# Side-chain replacements in a nanobody against a barstar domain-containing protein

The target is a barstar (barnase inhibitor) domain-containing protein from Gammaproteobacteria.

Target sequence: MKVIIDWSEIQSPDDYFSQLLPQVGAPDWHGRNLNALADSLVTGGINKLEPPFCLINLQTGSVPPELQDFVTGLNEIYDEASSNGRKISVFSE

Starting nanobody (numbered sequentially, not by an antibody scheme): EVQLVESGGGVVQPGGSLRLSCVASRIGFILRLVAWYRQTPGNQRDWLATISRRGRIRYADSVKGRFTVSRDNAKNTVYLQMNSLRPEDTALYYCRDGYNEYWGQGTLVTVSS

Co-folded model of the target and the binder:
Amino acid sequence: MKVIIDWSEIQSPDDYFSQLLPQVGAPDWHGRNLNALADSLVTGGINKLEPPFCLINLQTGSVPPELQDFVTGLNEIYDEASSNGRKISVFSE
Amino acid sequence: EVQLVESGGGVVQPGGSLRLSCVASRIGFILRLVAWYRQTPGNQRDWLATISRRGRIRYADSVKGRFTVSRDNAKNTVYLQMNSLRPEDTALYYCRDGYNEYWGQGTLVTVSS
Repeated sequence: MKVIIDWSEIQSPDDYFSQLLPQVGAPDWHGRNLNALADSLVTGGINKLEPPFCLINLQTGSVPPELQDFVTGLNEIYDEASSNGRKISVFSE
Repeated sequence: EVQLVESGGGVVQPGGSLRLSCVASRIGFILRLVAWYRQTPGNQRDWLATISRRGRIRYADSVKGRFTVSRDNAKNTVYLQMNSLRPEDTALYYCRDGYNEYWGQGTLVTVSS
């Protein structure tokens, strides 16, 4: 199963979650922040799509400079999930 | 609701040093991704540095070599060590939690002869 993120369309964290959350079958009440994402991906039991899955980042040269901290947090969440046996294979283009 | 709390601000002479601290108001709230900002009157908040839970660090070019961010996870505290302070470093300093987008109320740093 592949989750695809197009960074050319992302200007805010909210834009990221608008792409991600439908693809993982998140409930409507899923928070649109890194804390909620850590709950759903590392702890689990919330989204219809659970690890393992592939996450493909397209157009990563288009990441706004102001989102670099957000991207750092995303990557640490994906790494933490994988370290706990909930493998999220992250690819960038 | 959680608030971040900055401390350690004060008045210091040019060339001096200060160490700021950032903690959470709620016991049990874990600081993960924390950034430091500062704001001068009439200006936007300027990003200074970010430290992640695992210790990845980024600095703004304007403070590289003078400011150091660090964390002590056992104390759930993030620090900003400011050295070689200049009058232009006079500002209100904030920390920000990147996971929940919480801010602190700020601590004032005045660098003055």

All structures and binding effects described here are computed predictions, and none is measured.

## 1. Positions 98, 99 and 101

The first mutant carries three CDR3 replacements: glycine 98 to valine, tyrosine 99 to phenylalanine and glutamate 101 to tyrosine. In the starting nanobody, the initial reference, Gly98 grazes target Leu34 and Glu101 has no steady contact. Tyr99 forms backbone-to-backbone hydrogen bonds with target Leu34 and Asn35 and packs against both, as well as against Ile77.

Together, the replacements are expected to weaken binding, and the reference stays. The mutant cannot be placed reliably on the target. Altering the well-connected Tyr99 is a plausible cause, but its effect cannot be separated from the other two.

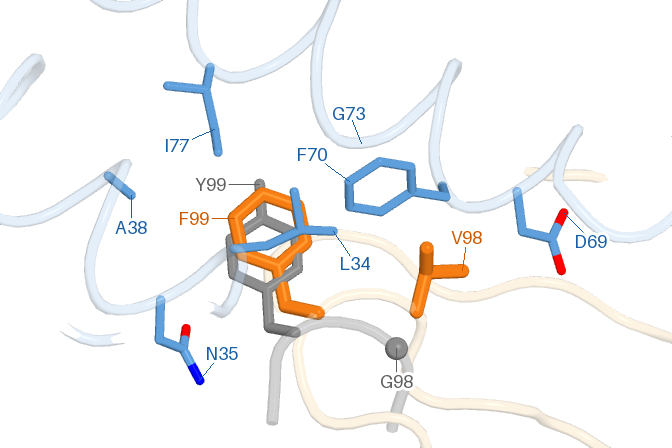
Tyrosine 99 to phenylalanine and glycine 98 to valine near target Leu34, Asn35 and Ile77, with old side chains gray, new ones orange and target residues blue. The close-ups each come from a single predicted structure, whose polar contacts are dashed; the discussion ignores those that don't recur across predictions.

## 2. Positions 52, 98 and 101

The replacements are serine 52 to threonine, glycine 98 to isoleucine and glutamate 101 to aspartate. Ser52, in CDR2, hydrogen-bonds to target Glu76, while Gly98 only brushes target Leu34 and Glu101 has no regular partner.

Introduced into this binder, the set is a large improvement for predicted binding. This mutant becomes the reference.

Thr52 now packs against target Glu76, Ile98 rests on target Asp69, and Asp101 makes no steady contact. Elsewhere, binder Leu33 shifts from target Asp69 to Thr72. Binder Arg53 and Arg54 lose their contacts with Glu76, which gains a hydrogen bond from binder Tyr99. Isoleucine may fill space that glycine leaves empty and favor a better seating of the loops, although no single replacement can be credited.

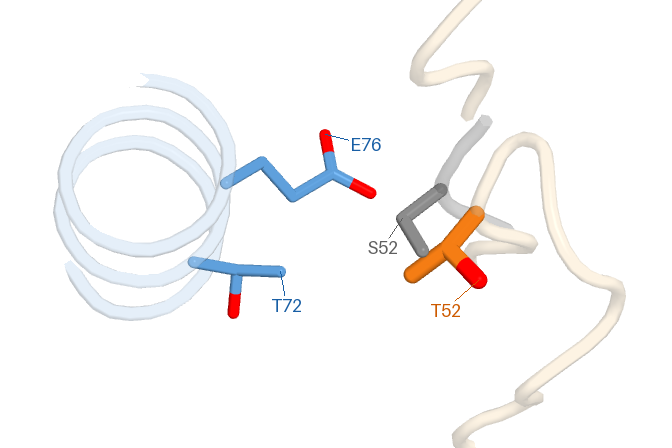
Serine 52 to threonine, with target Thr72 and Glu76.

## 3. Position 29

This mutant changes phenylalanine 29 to tyrosine, adding a hydroxyl to a CDR1 residue that has no steady contact with the target.

Against the reference, the mutant loses on predicted affinity and is set aside. Tyr29 makes no steady contact either, but binder Tyr99 stops packing against target Asn35. The effect is probably indirect, perhaps through a change in how CDR1 supports the neighboring loops.

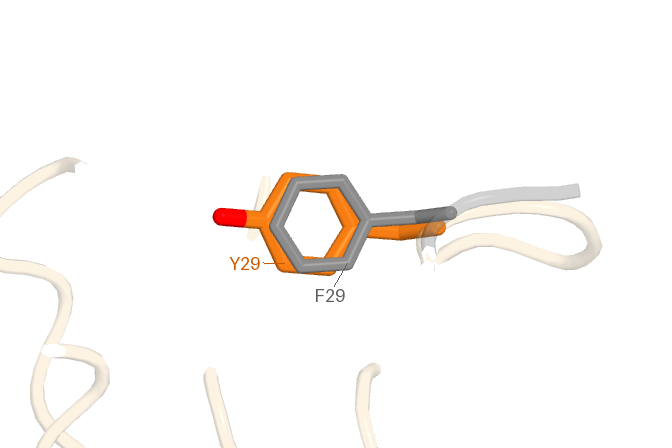
Phenylalanine 29 to tyrosine, with no target residue close enough to be drawn.

## 4. Positions 33, 58 and 100

Each CDR receives one replacement: leucine 33 to histidine, arginine 58 to serine and asparagine 100 to tyrosine. Leu33 lies against target Thr72, and Asn100 against target Asn35. Arg58 packs on target Gln68 and forms a salt bridge with Asp69.

With these replacements, the complex is predicted to form much less readily, so the reference is kept. No dependable binding geometry emerges. Serine cannot maintain the salt bridge, and the two new rings may fit poorly, so several losses could contribute.

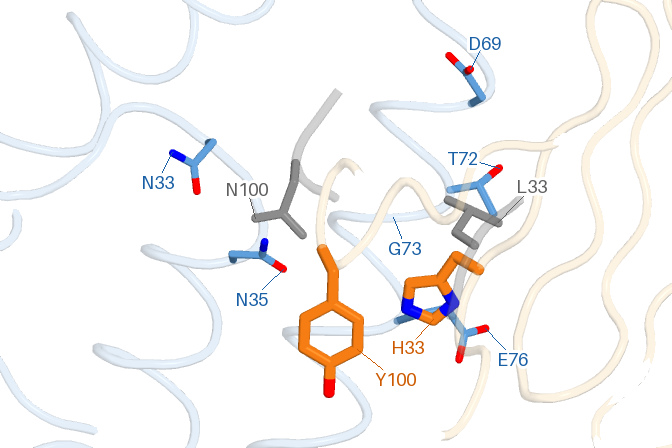
Leucine 33 to histidine and asparagine 100 to tyrosine, with target residues including Asn35, Asp69 and Thr72.

## 5. Position 52

The single replacement is threonine 52 to asparagine, at a residue that packs against target Glu76.

Compared for predicted binding, the reference has a large advantage and is retained. The mutant's position on the target is uncertain. Asparagine is still polar, but its amide reaches farther than threonine's hydroxyl and it lacks the branch near the backbone. Polarity alone therefore seems insufficient here.

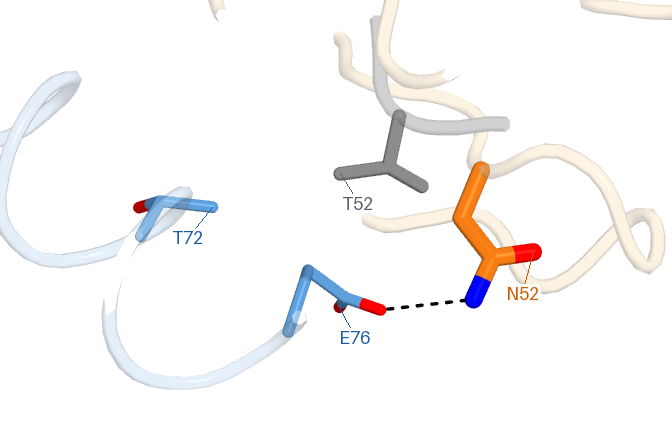
Threonine 52 to asparagine, beside target Thr72 and Glu76.

## 6. Positions 50, 58 and 99

This mutant combines threonine 50 to arginine, arginine 58 to asparagine and tyrosine 99 to serine. In CDR2, Thr50 hydrogen-bonds to and packs against target Asp69, while Arg58 pairs with the same carboxylate and leans on Gln68. Tyr99 engages target Leu34, Asn35, Glu76 and Ile77.

The combination is expected to weaken binding greatly and is not carried forward. Its contacts cannot be assigned with confidence. Both polar partners of target Asp69 are altered and the aromatic ring at binder position 99 is removed, and a new arginine at 50 apparently cannot compensate.

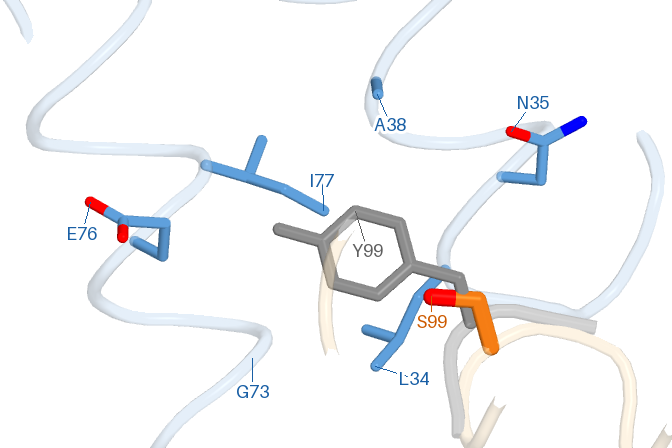
Tyrosine 99 to serine, with target residues including Leu34, Asn35, Glu76 and Ile77.

## 7. Positions 33, 52 and 56

The replacements are leucine 33 to threonine, threonine 52 to lysine and arginine 56 to serine. Leu33 and Thr52 rest on target Thr72 and Glu76, respectively. Arg56, in CDR2, has no steady contact.

In this binder, the three amount to a major setback for predicted binding, and the reference stands. No reliable complex is obtained. Lysine could in principle pair with target Glu76, but it may be too long for the site, and threonine at 33 offers less nonpolar surface. The individual effects are unresolved.

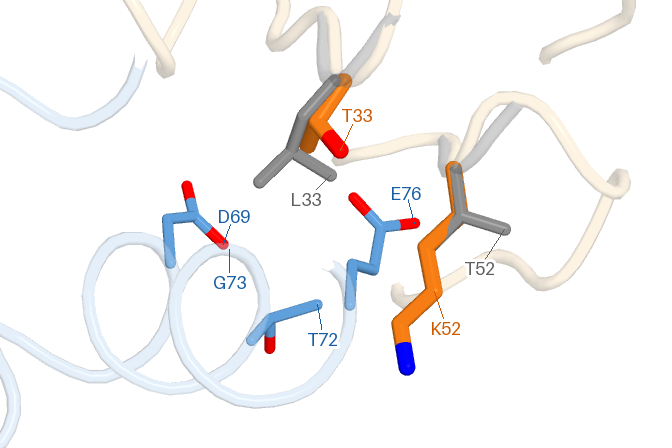
Threonine 52 to lysine and leucine 33 to threonine, laid onto the reference pose near target Asp69, Thr72 and Glu76.

## 8. Position 99

Here tyrosine 99 to phenylalanine is made alone. Besides its backbone bonds to target Leu34 and Asn35, Tyr99 packs against those residues and Ile77 and hydrogen-bonds to Glu76.

The mutant loses heavily to the reference on predicted affinity and is dropped. It has no well-defined placement on the target. Phenylalanine keeps the ring and the backbone groups, so the result points to the missing hydroxyl, the likely donor to target Glu76.

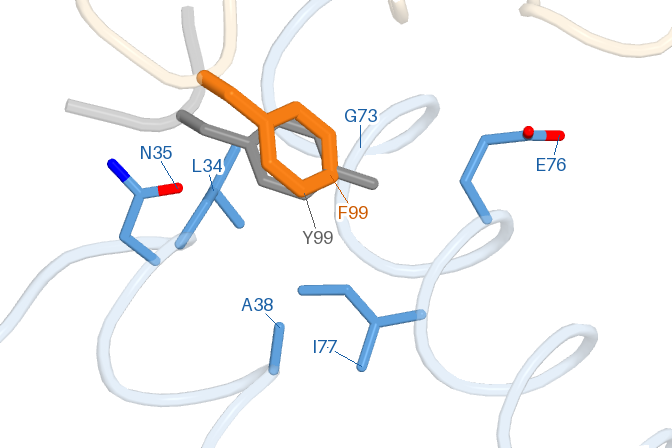
Tyrosine 99 to phenylalanine, among target residues including Leu34, Asn35, Glu76 and Ile77.

## 9. Position 52

This mutant changes threonine 52 to isoleucine, at the binder residue lying against target Glu76.

After this replacement, the complex is expected to form far less readily, and the reference is unchanged. The modelled arrangement is too uncertain to interpret. Isoleucine keeps threonine's branching but puts a larger, nonpolar group in place of the hydroxyl, next to a carboxylate. Together with the asparagine mutant, this suggests that the site prefers a small, hydroxyl-bearing side chain.

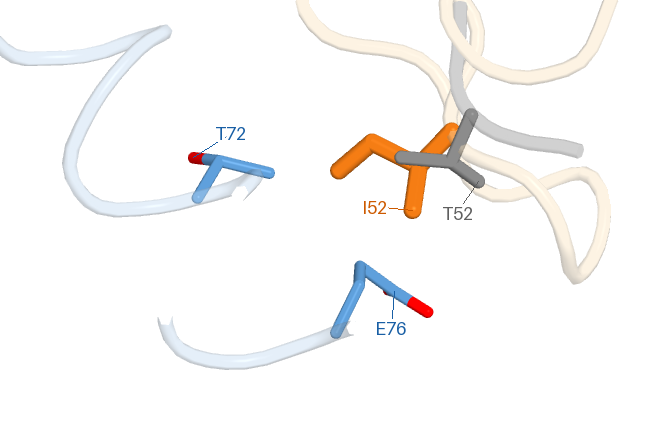
Threonine 52 to isoleucine, beside target Thr72 and Glu76.

## 10. Position 99

The replacement is tyrosine 99 to arginine. The tyrosine packs against target Leu34, Asn35 and Ile77 and hydrogen-bonds to Glu76.

In predicted binding, the advantage goes to the reference by a wide margin, and it stays. No new contact can be established reliably. Arginine can donate hydrogen bonds to glutamate, but its flexible, charged side chain probably cannot reproduce the ring's fit against the target's leucine and isoleucine.

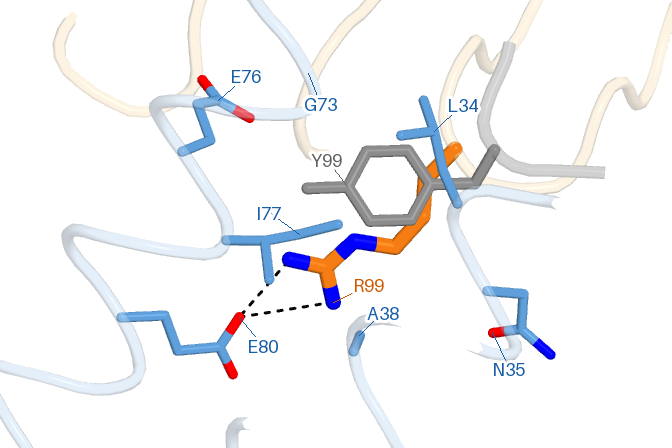
Tyrosine 99 to arginine, with target residues including Leu34, Glu76, Ile77 and Glu80.

## 11. Position 33

This mutant changes leucine 33 to proline in CDR1, where the leucine packs against target Thr72.

The replacement is expected to weaken binding sharply and is not kept. The nanobody no longer has a convincing pose. Proline has less reach, lacks a backbone NH and restricts the chain, so it may both remove the packing and distort the loop.

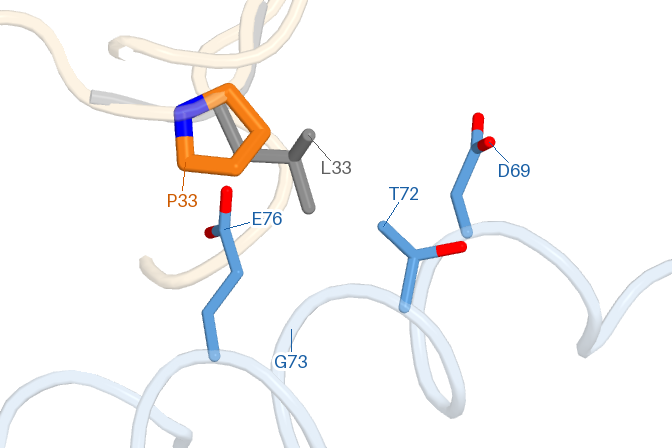
Leucine 33 to proline, laid onto the reference pose near target Asp69, Thr72, Gly73 and Glu76.

## 12. Positions 32, 35 and 99

The replacements are arginine 32 to lysine, alanine 35 to valine and tyrosine 99 to histidine. In CDR1, Arg32 and Ala35 make only glancing contact with target Ala38 and Asp69, respectively. Tyr99 holds target Leu34, Asn35, Glu76 and Ile77.

For predicted binding, this set is a severe setback, and the reference remains. The interface cannot be modelled with confidence. Histidine may be too short to reach target Glu76 while preserving the packing, although the CDR1 replacements could also contribute.

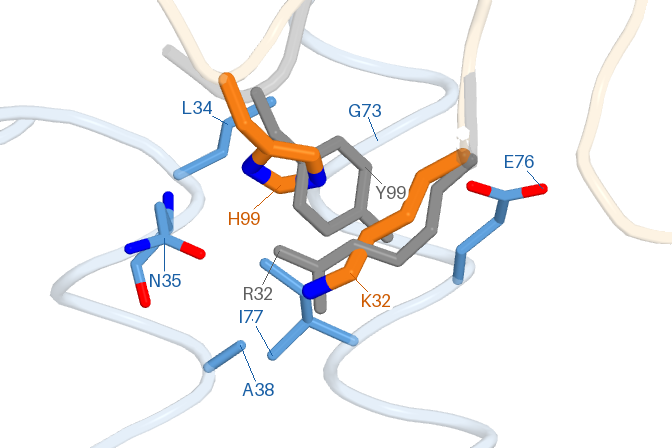
Tyrosine 99 to histidine and arginine 32 to lysine, laid onto the reference pose near target Leu34, Asn35, Ala38 and Glu76.

## 13. Position 50

The single replacement is threonine 50 to tyrosine. Thr50 both packs against target Asp69 and hydrogen-bonds to it.

Against the reference, the mutant loses by a large margin on predicted affinity and is discarded. Its docking is unreliable. Tyrosine retains a hydroxyl but carries it much farther from the backbone, probably overshooting the aspartate and crowding the interface.

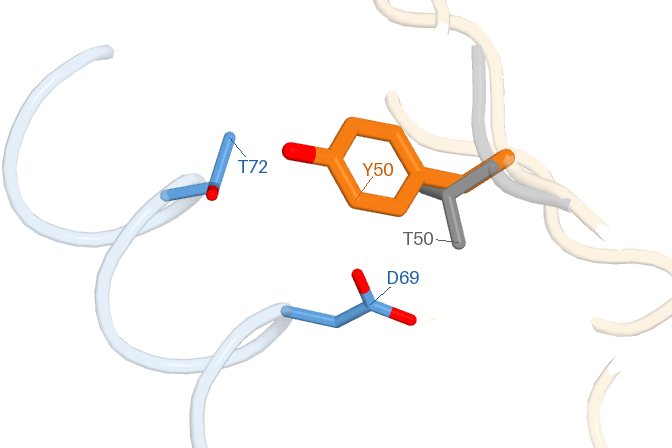
Threonine 50 to tyrosine, laid onto the reference pose beside target Asp69 and Thr72.

## 14. Position 58

This mutant changes arginine 58 to threonine. The arginine lies against target Gln68 and forms the salt bridge with Asp69.

With threonine here, the complex is predicted to form much less readily, so the reference is retained. No trustworthy pose is found. A short, neutral side chain cannot supply the charge pair, which is the likely cause. The earlier mutants with serine or asparagine at this position agree, though both carry other replacements.

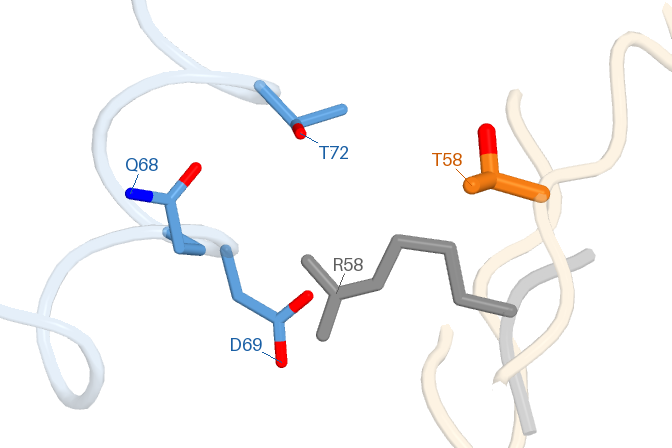
Arginine 58 to threonine, with target Gln68, Asp69 and Thr72.

## 15. Positions 32, 52 and 99

This mutant combines arginine 32 to leucine, threonine 52 to asparagine and tyrosine 99 to histidine. Arg32 skims target Ala38, Thr52 rests on target Glu76, and Tyr99 bonds to that glutamate while contacting Leu34, Asn35 and Ile77.

The predicted binding comparison strongly favors the reference, which is kept. The mutant's contacts remain undefined. Asparagine at 52 is already highly unfavorable alone, so little can be inferred about the other two replacements.

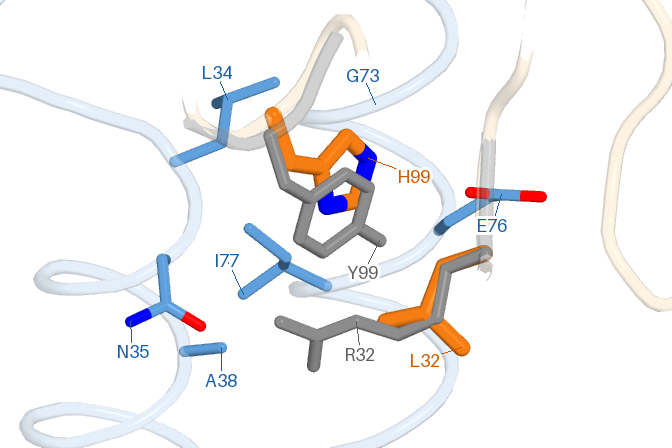
Tyrosine 99 to histidine and arginine 32 to leucine, laid onto the reference pose near target Leu34, Asn35, Ala38 and Glu76.

## 16. Position 56

The replacement is arginine 56 to glutamate, a charge reversal at a CDR2 residue with no steady target contact.

It is expected to improve binding, and this mutant becomes the reference. Glu56 has no steady partner on the target either, so direct contacts do not explain the gain. One possibility is that reducing charge repulsion within the arginine-rich CDR2 steadies the loop.

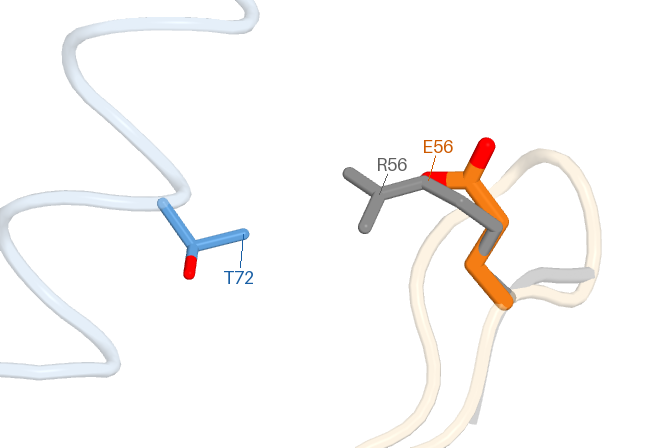
Arginine 56 to glutamate, with target Thr72.

## 17. Positions 32, 33 and 99

The replacements are arginine 32 to glutamine, leucine 33 to serine and tyrosine 99 to arginine. In the current reference, Arg32 hydrogen-bonds to target Asn35 and Leu33 packs against target Thr72. Tyr99 keeps its contacts with target Leu34, Asn35, Glu76 and Ile77.

Introduced together, they are a large setback for predicted binding and are not adopted. The complex has no dependable geometry. Arginine at 99, highly unfavorable alone in the previous reference, may suffice to explain this, and serine at 33 probably gives up packing as well.

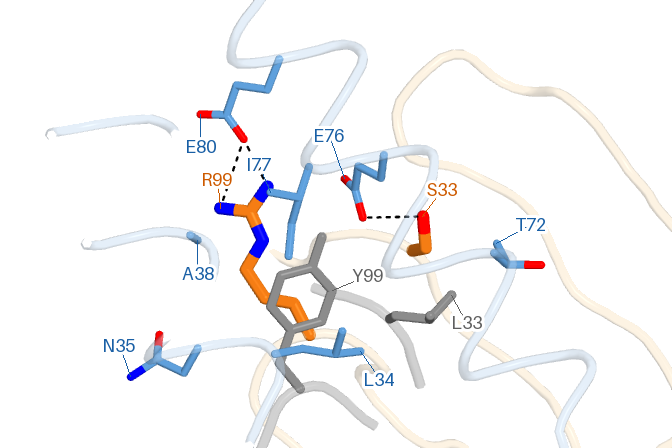
Tyrosine 99 to arginine and leucine 33 to serine, with target residues including Leu34, Asn35, Thr72 and Glu76.

## 18. Position 57

This mutant changes isoleucine 57 to threonine. Ile57, in CDR2, makes no steady contact with the target.

Against the reference, the mutant wins on predicted affinity and takes its place. Thr57 also lacks a steady contact, so the interface offers no direct explanation. A smaller, more polar neighbor might help to position binder Arg58, but this is conjecture.

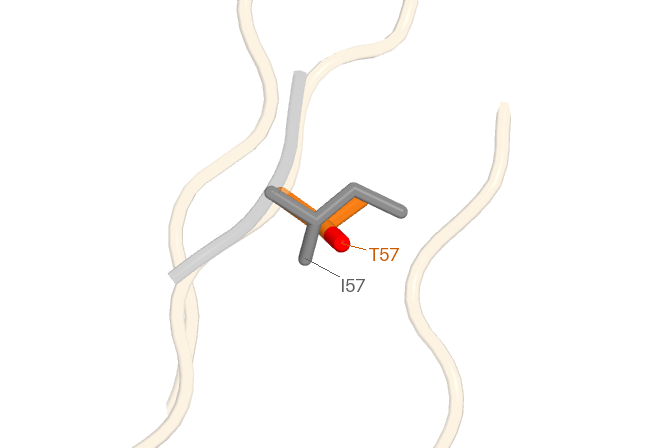
Isoleucine 57 to threonine, with no target residue close enough to be drawn.

## Final design and preferences of the target

The best design is mutant 18. It carries serine 52 to threonine, arginine 56 to glutamate, isoleucine 57 to threonine, glycine 98 to isoleucine and glutamate 101 to aspartate. Its interface is modelled with confidence, and its predicted binding is far better than that of the starting nanobody.

Final sequence: EVQLVESGGGVVQPGGSLRLSCVASRIGFILRLVAWYRQTPGNQRDWLATITRRGETRYADSVKGRFTVSRDNAKNTVYLQMNSLRPEDTALYYCRDIYNDYWGQGTLVTVSS

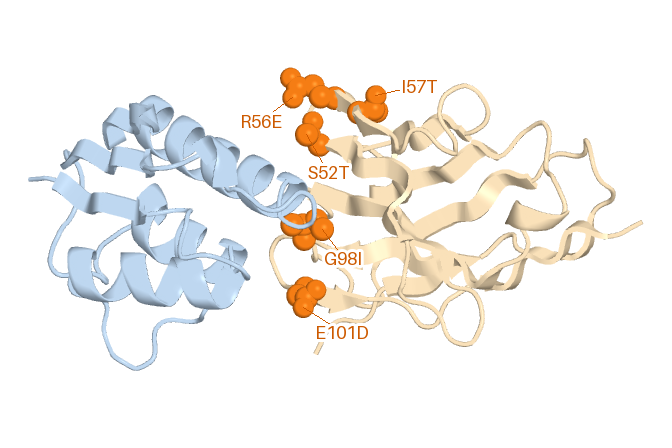
The whole final complex, with the target pale blue, the binder pale orange and side chains that differ from the start as orange spheres.

The predictions favor a binder built around two anchors. The first is tyrosine at binder position 99, which pairs its backbone with target Leu34 and Asn35, packs against these and Ile77, and hydrogen-bonds to Glu76. Both ring and hydroxyl appear necessary. Binder Arg32 and Asn100 add contacts with target Asn35.

The second anchor surrounds target Asp69, with a compact hydrogen-bonding threonine at binder position 50, a long, positively charged arginine at 58 and isoleucine packing at 98, although the isoleucine is never tested alone. Nearby, the predictions favor leucine at 33, against target Thr72, and a small hydroxyl-bearing residue at 52. Away from direct contact, they prefer glutamate at 56, threonine at 57 and phenylalanine over tyrosine at 29.

The changes to avoid, on these predictions, are replacing Tyr99, enlarging the side chain at 50 or 52, putting a short neutral residue at 58 and placing proline at 33. Although the target site is acidic, no mutant that introduces a positive charge at 50, 52 or 99 improves predicted binding, which suggests that fit matters more there than charge.